# Designing a minibinder for a sugar acid kinase family protein

The target is a four-carbon acid sugar kinase family protein from Hyphomicrobiales.

Target sequence: MTLRLALIADDLTGALDTAVPFAMAGLETVVALDVDHLHKAIASGAEVVAVATESRAVGAETAARIVRRAAKLFRPHAPGMVFKKVDSRLKGNVGAESAAIAEVFGLSQALVSPAVPDQGRFVVSGSVTGRGVAEPIAVSPVFEGSGLAVTVEDAADDSDLDRIAGRIGLTHGRLLVGARGLGAALARQWRKTDRPAAFRPSRASLLAIGSRDPITAAQVERLRRLRPEVMIADAPAGRVPSSKTGFLPAVLRCCGEMTEDPADVAERFAKGVRRWLDDRGAETLLASGGDTALSILRGFGVGWVRPGGEVAAGMPWMTVTLPLGKNLCVVVKSGGFGNDDVLAALLPAPALRALGG

Starting binder: GEQEVLEILAEGLKQYLASFEELADSDDPEDRAWLRQVAGQIDDLANHLIAFLAERGSTLEAFFDRFGFSEEQRQLQRDAKEVAEANR

The two are predicted to dock like this:
């Protein structure tokens, strides 16, 4: 099997966000949850392999080392293209990571467009502008000292990104640097199907809410009103009820005073979530946040996943194979994503209109 | 439709009541805490049902008759309401 794209992202949500368009285009696509499992993801024989390096919040030298290791694992497989996924506002160690990848692949040039026009983020005259950008962010300076000759491509809409993607097929030997917008444009160019796999709602759903994000909290309360038969189990300080009496569909909600080490709370919560998944034959897990998803999946020994699509914008779904061969559908929801009713979309029955809720 | 919604609510309430029943005799402090959560949710679901049914000219008792709730299940629902009220 020929590896068409090696995609390197500095976190899981970025890896998923940029890989999903390729899966929806019908390409065999996998995402390695970390660099330690990248070799297994490559061995799957997928056409598109992404890796989450978890390098956004570390120092530049450490980020470069991690990313270089990922690039070295990809190198023997001769990927047709190499894509560094970046945040649309260029957060993280963009220059250092790009330089490390380019060094491993012997590349001296980069084509850069971090625009995400459908999220109101543009590149205009070589600078990132738009939603959430108070002052234009010049793109080229981010790569100073990288040793790369950078071509910054403006994009105001997805048509611009489609034109950029079309030109990529005409040039070789460049590192691609972009966000979901450029990734989606490349996926559209490679499309094998107009009918991506649909998300299948299931009553055997567990929703693991590990964060205190107020938008997600409101969505849980909305779900409670729409679907009052859904069990809600509070987990103060991550202490999930151990009783066998819980049933699906259910929400496990981390709550209580925030007096303990957040890392200890998160690990305890993930352990309880895994127990509930095992005990109740869950078919779907929603995890609120990529970190929560990682903690749960790592405890099962899962190192890579198959993205399938999105339940809603910003809510990718993927399939995983658990150690005993059981399949689980995992949905990752970032903080404020989804409308008020989005959690009900995981369940197959019509929503209820609760009174007095 | 409406019948499907009511079937989902009936099954959900029966599952909650079974959970309440199983927890009711436990001396385990974690089970006692969980029982209180389950009772509160039974009461919330019953109140949503009462409102939903009233809009349609029906009652919780008629709902119990329609979906085959036993006298034991009805007593469990009343017991859960009492627990929920004691914890408010």
């Amino acid at each position: 099997m020929t590896l068409r794209l090696a995609l390197i992202a500095d976190d899981l949500t970025g890896a998923l966000d940029t890989a999903v368009p390729f899966a929806m285009a019908g390409l065999e696509t996998v995402v390695a949850l970390d660099v330690d499992h990248l070799h297994k993801a490559i061995a799957s024989g997928a056409e598109v392999v992404a890796v989450a390096t978890e390098s956004r919040a570390v120092g530049a030298e450490t980020a470069a080392r991690i990313v270089r290791r990922a690039a070295k694992l990809f190198r023997p497989h001769a990927p047709g293209m190499v894509f560094k996924k970046v945040d649309s506002r260029l957060k993280g160690n963009v220059g250092a990571e790009s330089a490390a990848i380019a060094e491993v692949f012997g590349l001296s040039q980069a084509l850069v467009s971090p625009a995400v026009p459908d999220q109101g983020r543009f590149v205009v005259s070589g600078s990132v502008t738009g939603r959430g950008v108070a002052e234009p962010i010049a793109v080229s300076p981010v790569f100073e000292g990288s040793g790369l000759a950078v071509t910054v491509e403006d994009a105001a809409d997805d048509s611009d990104l489609d034109r950029i993607a079309g030109r990529i097929g005409l040039t070789h030997g460049r590192l691609l640097v972009g966000a979901r917008g450029l990734g989606a444009a490349l996926a559209r160019q490679w499309r094998k199907t107009d009918r991506p796999a649909a998300f299948r709602p299931s009553r055997a759903s567990l929703l693991a809410i590990g964060s205190r994000d107020p938008i997600t909290a409101a969505q849980v309360e909305r779900l409670r009103r729409l679907r009052p038969e859904v069990m809600i189990a509070d987990a103060p300080a991550g202490r999930v009820p151990s009783s066998k009496t819980g049933f699906l569909p259910a929400v496990l909600r981390c709550c209580g005073e925030m007096t303990e080490d957040p890392a200890d709370v998160a690990e305890r919560f993930a352990k309880g979530v895994r127990r509930w998944l095992d005990d109740r034959g869950a078919e779907t897990l929603l995890a609120s946040g990529g970190d929560t998803a990682l903690s749960i999946l790592r405890g099962f020994g899962v190192g890579w996943v198959r993205p399938g699509g999105e339940v809603a914008a910003g809510m990718p779904w993927m399939t995983v194979t658990l150690p005993l061969g059981k399949n689980l559908c995992v949905v990752v929801k970032s903080g404020g994503f989804g409308n008020d009713d989005v959690l009900a979309a995981l369940l197959p029955a019509p929503a209820l209109r609760a009174l007095g809720g | 439709g409406e019948q499907e919604v009511l079937e989902i609510l009936a099954e959900g309430l029966k599952q909650y009541l079974a959970s309440f029943e199983e927890l009711a005799d436990s001396d385990d402090p974690e089970d006692r805490a969980w029982l209180r959560q389950v009772a509160g949710q039974i009461d919330d679901l019953a109140n949503h049902l009462i409102a939903f049914l009233a809009e349609r000219g029906s009652t919780l008792e008629a709902f119990f008759d329609r979906f085959g709730f036993s006298e034991e299940q009805r007593q469990l629902q009343r017991d859960a309401k009492e627990v929920a009220e004691a914890n408010r």

All structures and effects on binding described here are computed predictions, not laboratory measurements.

## Helix 1 and the target's loops

Problem, round 1. The starting binder is the reference, the design to beat. Its Gly12 only grazes the target's Glu229 and Phe247. What does the mutation G12K do?

Solution. Predicted binding stays about level, and the reference stands. Lys12 rests against both residues and hydrogen-bonds to the target's Leu248 backbone, but binder Tyr16 loses its contact with Glu229 and its bond to the target's Val230 backbone. Gains and losses may cancel.

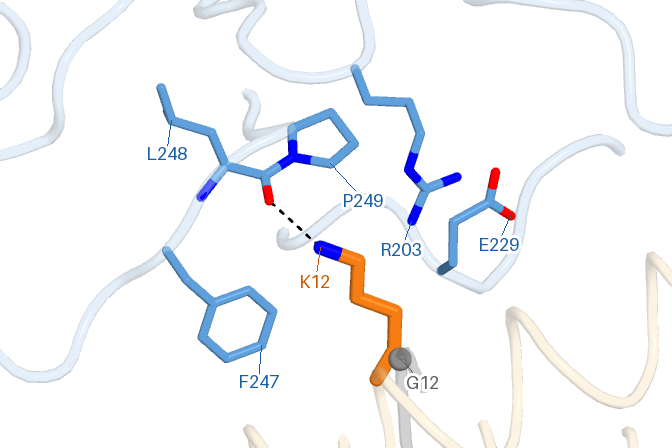
G12K, with the old residue gray, the new one orange, and target residues including Glu229, Phe247 and Leu248 blue. Dashes in these pictures mark polar contacts in a single prediction; only those that persist from model to model count as bonds in the text.

Problem, round 2. Binder Leu9 lies against the target's Pro228. How does L9V fare?

Solution. It is expected to hurt. Val9 only brushes the target's Pro228, Leu352 and Leu355, and binder His48 loses contact with Pro228. Valine is probably too short to cover the proline ring.

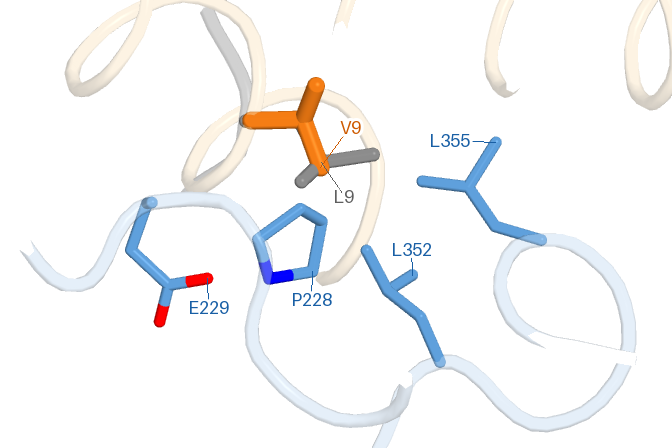
L9V beside target Pro228, Leu352 and Leu355.

Problem, round 3. Binder Tyr16 contacts the target's Glu229, Met231 and Phe247 and hydrogen-bonds to its Val230 backbone. What follows from Y16I?

Solution. The variant is a far poorer predicted binder. It cannot be placed reliably on the target, so its contacts are unknown. A branched isoleucine may fit badly where the flat ring lies.

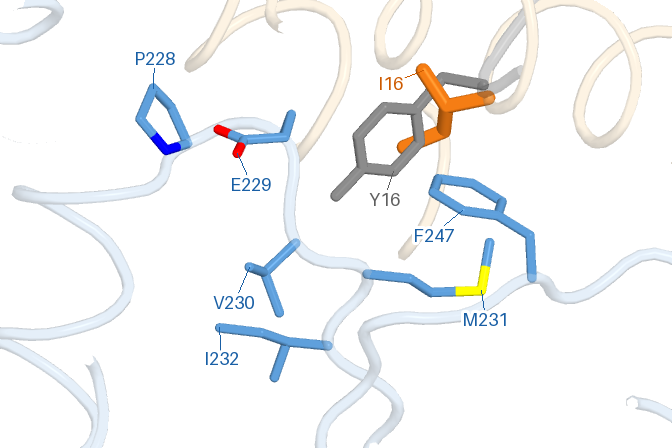
Y16I with target Glu229, Val230, Met231 and Phe247.

Problem, round 4. Binder Glu22 leans on the target's Thr245. Does E22V change anything?

Solution. By the model, binding is about as likely as before, and Glu22 stays. Valine also touches Thr245, suggesting that this contact needs no charge.

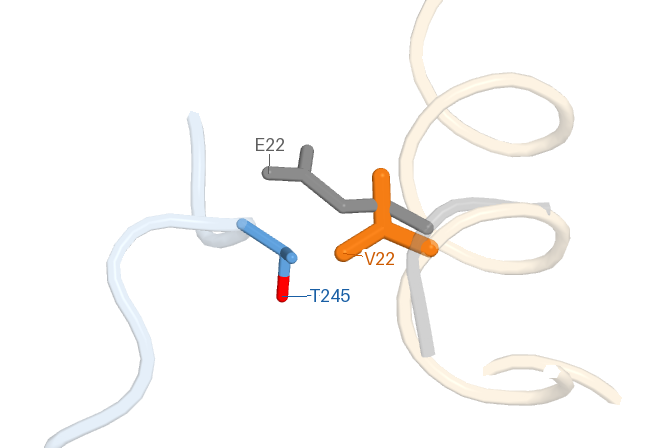
E22V next to target Thr245.

## Around the target's Pro228 and Met231

Problem, round 5. His48, on the binder's helix 2, sits against the target's Pro228. What is the effect of H48F?

Solution. It comes out ahead in the prediction and becomes the reference. Phe48 keeps Pro228 and also reaches the target's Leu352. A nonpolar ring plausibly suits these hydrocarbon side chains better than polar histidine does.

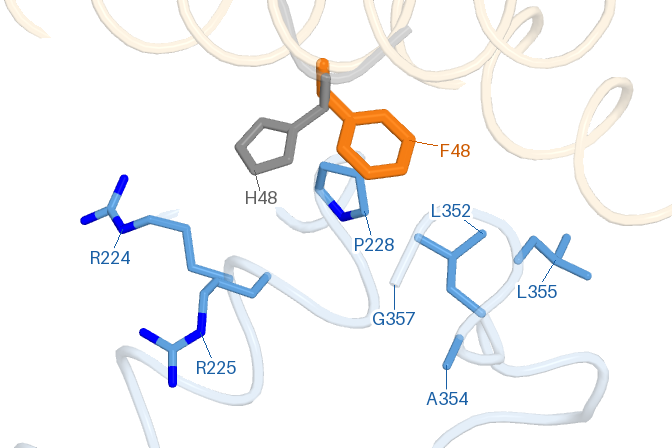
H48F among target residues including Pro228 and Leu352.

Problem, round 6. Binder Tyr16 still meets the target's Glu229, Val230, Met231 and Phe247. How does Y16E compare?

Solution. It is much less likely to bind, by the model. Glu16 retains only Phe247, and binder Ser19 lets go of target Thr245, whose backbone now bonds to binder Trp34. Binder Gln41 trades the target's Ile232 backbone for those of Pro228 and Val230. Losing the ring and putting a charge beside nonpolar groups probably both cost something.

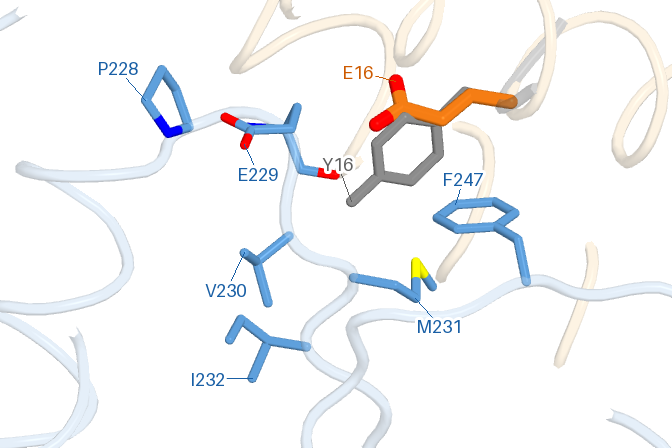
Y16E near target Glu229, Met231 and Phe247.

Problem, round 7. Y16A replaces the same tyrosine, with the same target partners, by alanine. What happens?

Solution. The variant falls behind in the prediction. Ala16 touches only Phe247, and binder Gln41 again shifts from target Ile232 toward Pro228, Val230 and Met231. The penalty is milder than with isoleucine or glutamate, so a gap may be easier to tolerate than an unsuitable side chain.

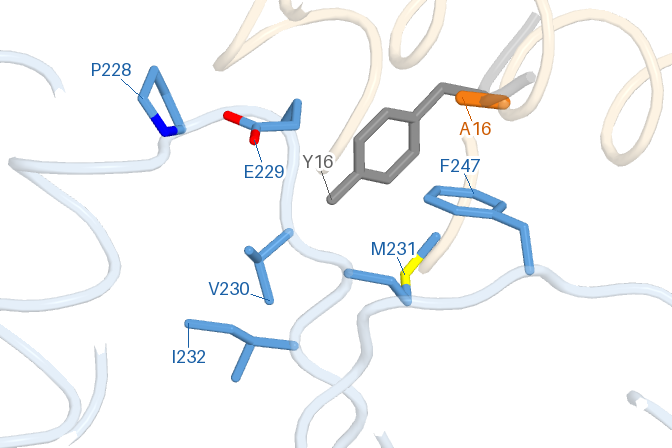
Y16A with target Val230, Met231 and Phe247.

## Along and beside the binding face

Problem, round 8. Binder Leu13, on helix 1, has no consistent contact with the target. What does L13F bring?

Solution. It is expected neither to help nor to hurt, and is not kept. Phe13 finds no lasting target partner either, which likely explains the tie.

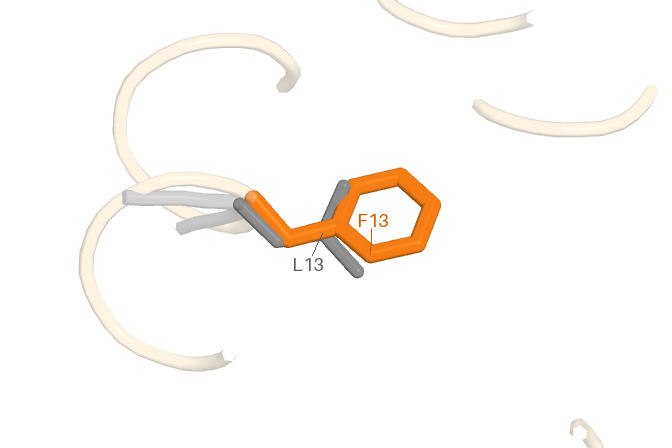
L13F, with no target residue near enough to draw.

Problem, round 9. Binder Trp34, on helix 2, nestles against the target's Met231, Ala233 and Pro241 and hydrogen-bonds to its Thr245. Where does W34Q land?

Solution. It lands far behind in the prediction. Gln34 keeps only Pro241, while binder Glu4 and Ser19 lose their packing against target Pro350 and Thr245, respectively. New bonds from binder Tyr16 and Gln37 to the target backbone do not compensate. The broad indole ring seems to bridge strand and loop in a way glutamine cannot.

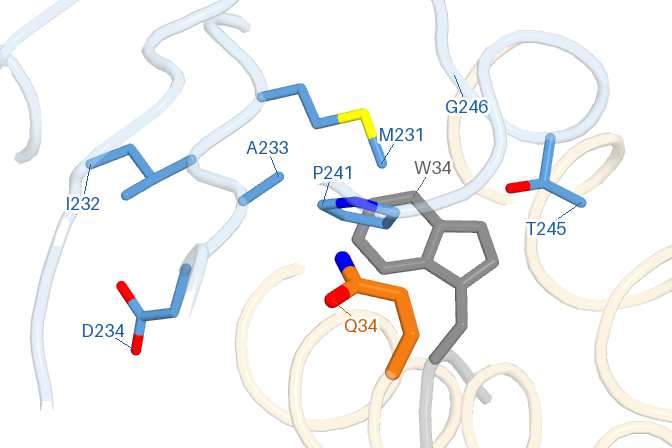
W34Q amid target Met231, Ala233, Pro241 and Thr245.

Problem, round 10. Binder Ile8, on helix 1, contacts the target's Glu229 and Pro350. What comes of I8K?

Solution. This mutation is expected to hurt badly, and no trustworthy bound arrangement emerges. Lysine could in principle pair with Glu229, but the position appears to depend on compact nonpolar packing.

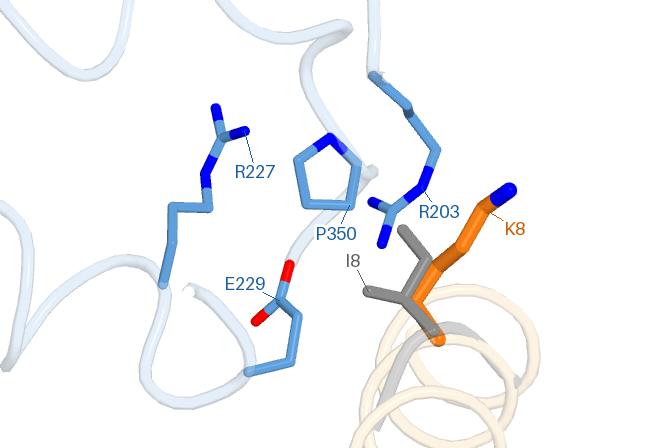
I8K with target Arg203, Arg227, Glu229 and Pro350.

## Helix 2 at the target's Arg224 and Ile232

Problem, round 11. In the reference, binder Asp44 makes only glancing contact with the target's Arg224. How does D44Y perform?

Solution. It is a better predicted binder and takes over as the reference. Tyr44 lies against target Arg224 and Pro228 and hydrogen-bonds to the arginine's backbone. The ring probably covers surface that the short aspartate leaves exposed.

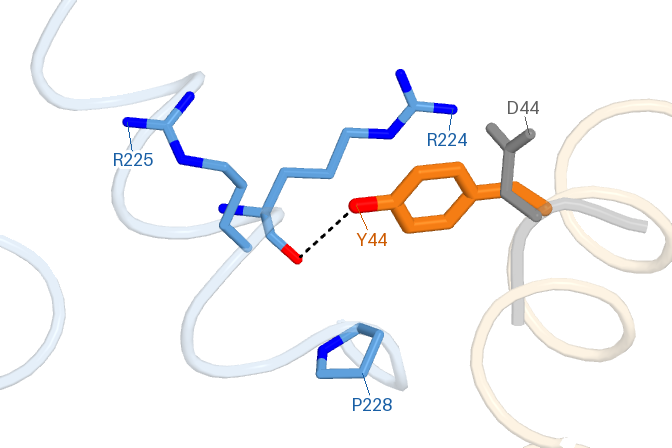
D44Y beside target Arg224, Arg225 and Pro228.

Problem, round 12. Binder Gln41 hydrogen-bonds to the backbone of Ile232, in a target strand. What does shortening it through Q41N do?

Solution. Binding becomes more likely, by the model, and the mutation joins the reference. Asn41 keeps the bond, while target Glu229 gains packing from binder Leu9 and a backbone hydrogen bond with binder Tyr16. The shorter amide may let helix 1 settle closer.

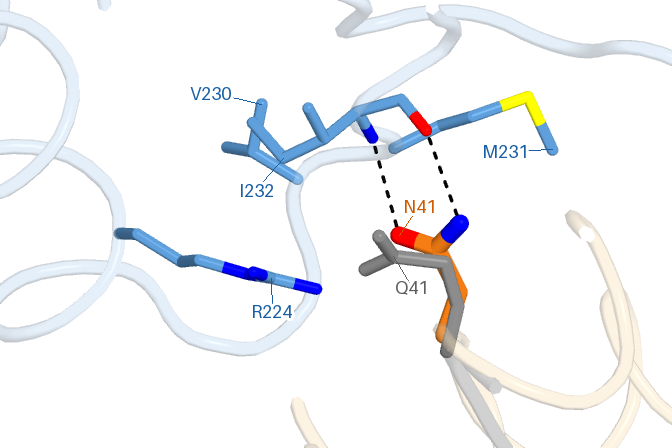
Q41N near target Val230, Met231 and Ile232.

## The tip and middle of helix 1

Problem, round 13. Binder Glu2 has no regular target partner. Does reversing its charge with E2K matter?

Solution. The prediction is roughly a draw, so Glu2 remains. Lys2 reaches the target's Ala351, but this peripheral contact seems to add little.

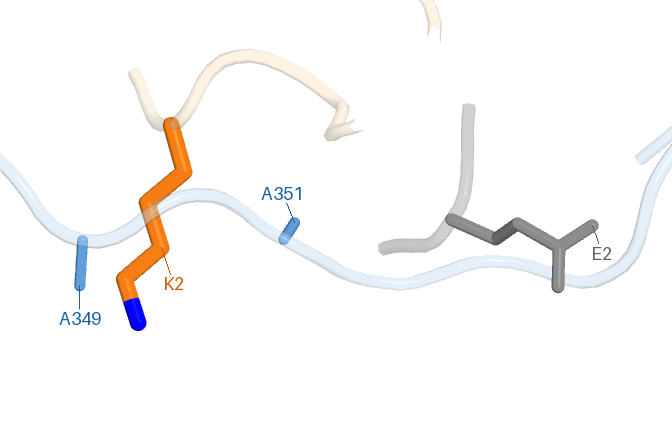
E2K near target Ala349 and Ala351, with the old binder overlaid on the new pose.

Problem, round 14. Binder Tyr16 now hydrogen-bonds to the target backbone at Glu229, Val230 and Met231 and presses against Met231 and Phe247. What is the result of Y16F?

Solution. It is an about equally good predicted binder, and the reference keeps tyrosine. Phe16 loses the hydrogen bonds but contacts Glu229, Met231 and Phe247, while binder Val5 and Phe52 pick up target Leu355. Taken with the other mutations here, this suggests that the ring matters more than the hydroxyl.

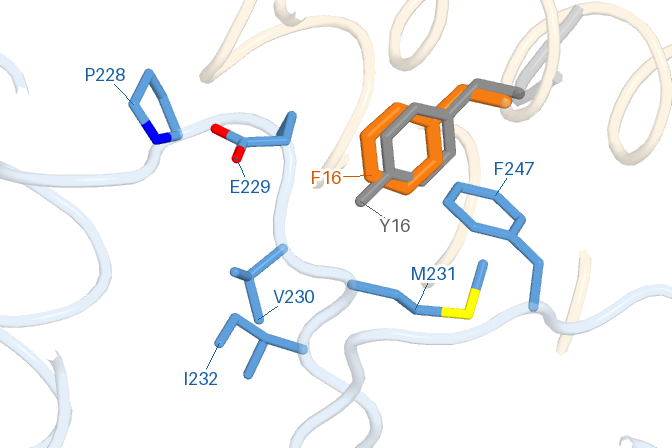
Y16F with target Glu229, Val230, Met231 and Phe247.

## The whole interface

The best design carries H48F, D44Y and Q41N, and comes out far ahead of the start in the prediction, with a confidently modelled interface.

Final binder: GEQEVLEILAEGLKQYLASFEELADSDDPEDRAWLRQVAGNIDYLANFLIAFLAERGSTLEAFFDRFGFSEEQRQLQRDAKEVAEANR

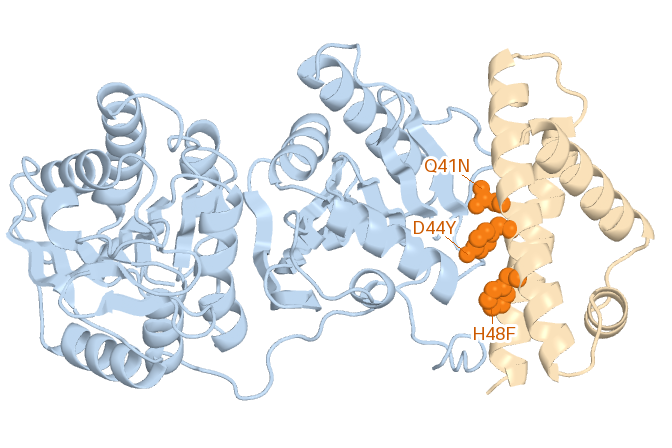
The final complex, with the target pale blue, the binder pale orange and the side chains changed by Q41N, D44Y and H48F as orange spheres.

The predictions favor two aromatic anchors on the binder: tyrosine or phenylalanine at 16, against target Met231 and Phe247, and tryptophan at 34, across target Met231, Ala233 and Pro241. Around the target's Pro228 and Glu229, they favor nonpolar Ile8 and Leu9, with the rings of Tyr44 and Phe48 closing in from the binder's helix 2. At 41, they prefer the short amide of asparagine for bonding to the target's Ile232 backbone.

They argue against replacing either anchor with a nonaromatic residue, shortening Leu9 or putting lysine at 8. The mutations tried at binder positions 2, 12, 13 and 22 make little predicted difference, even where they add a contact.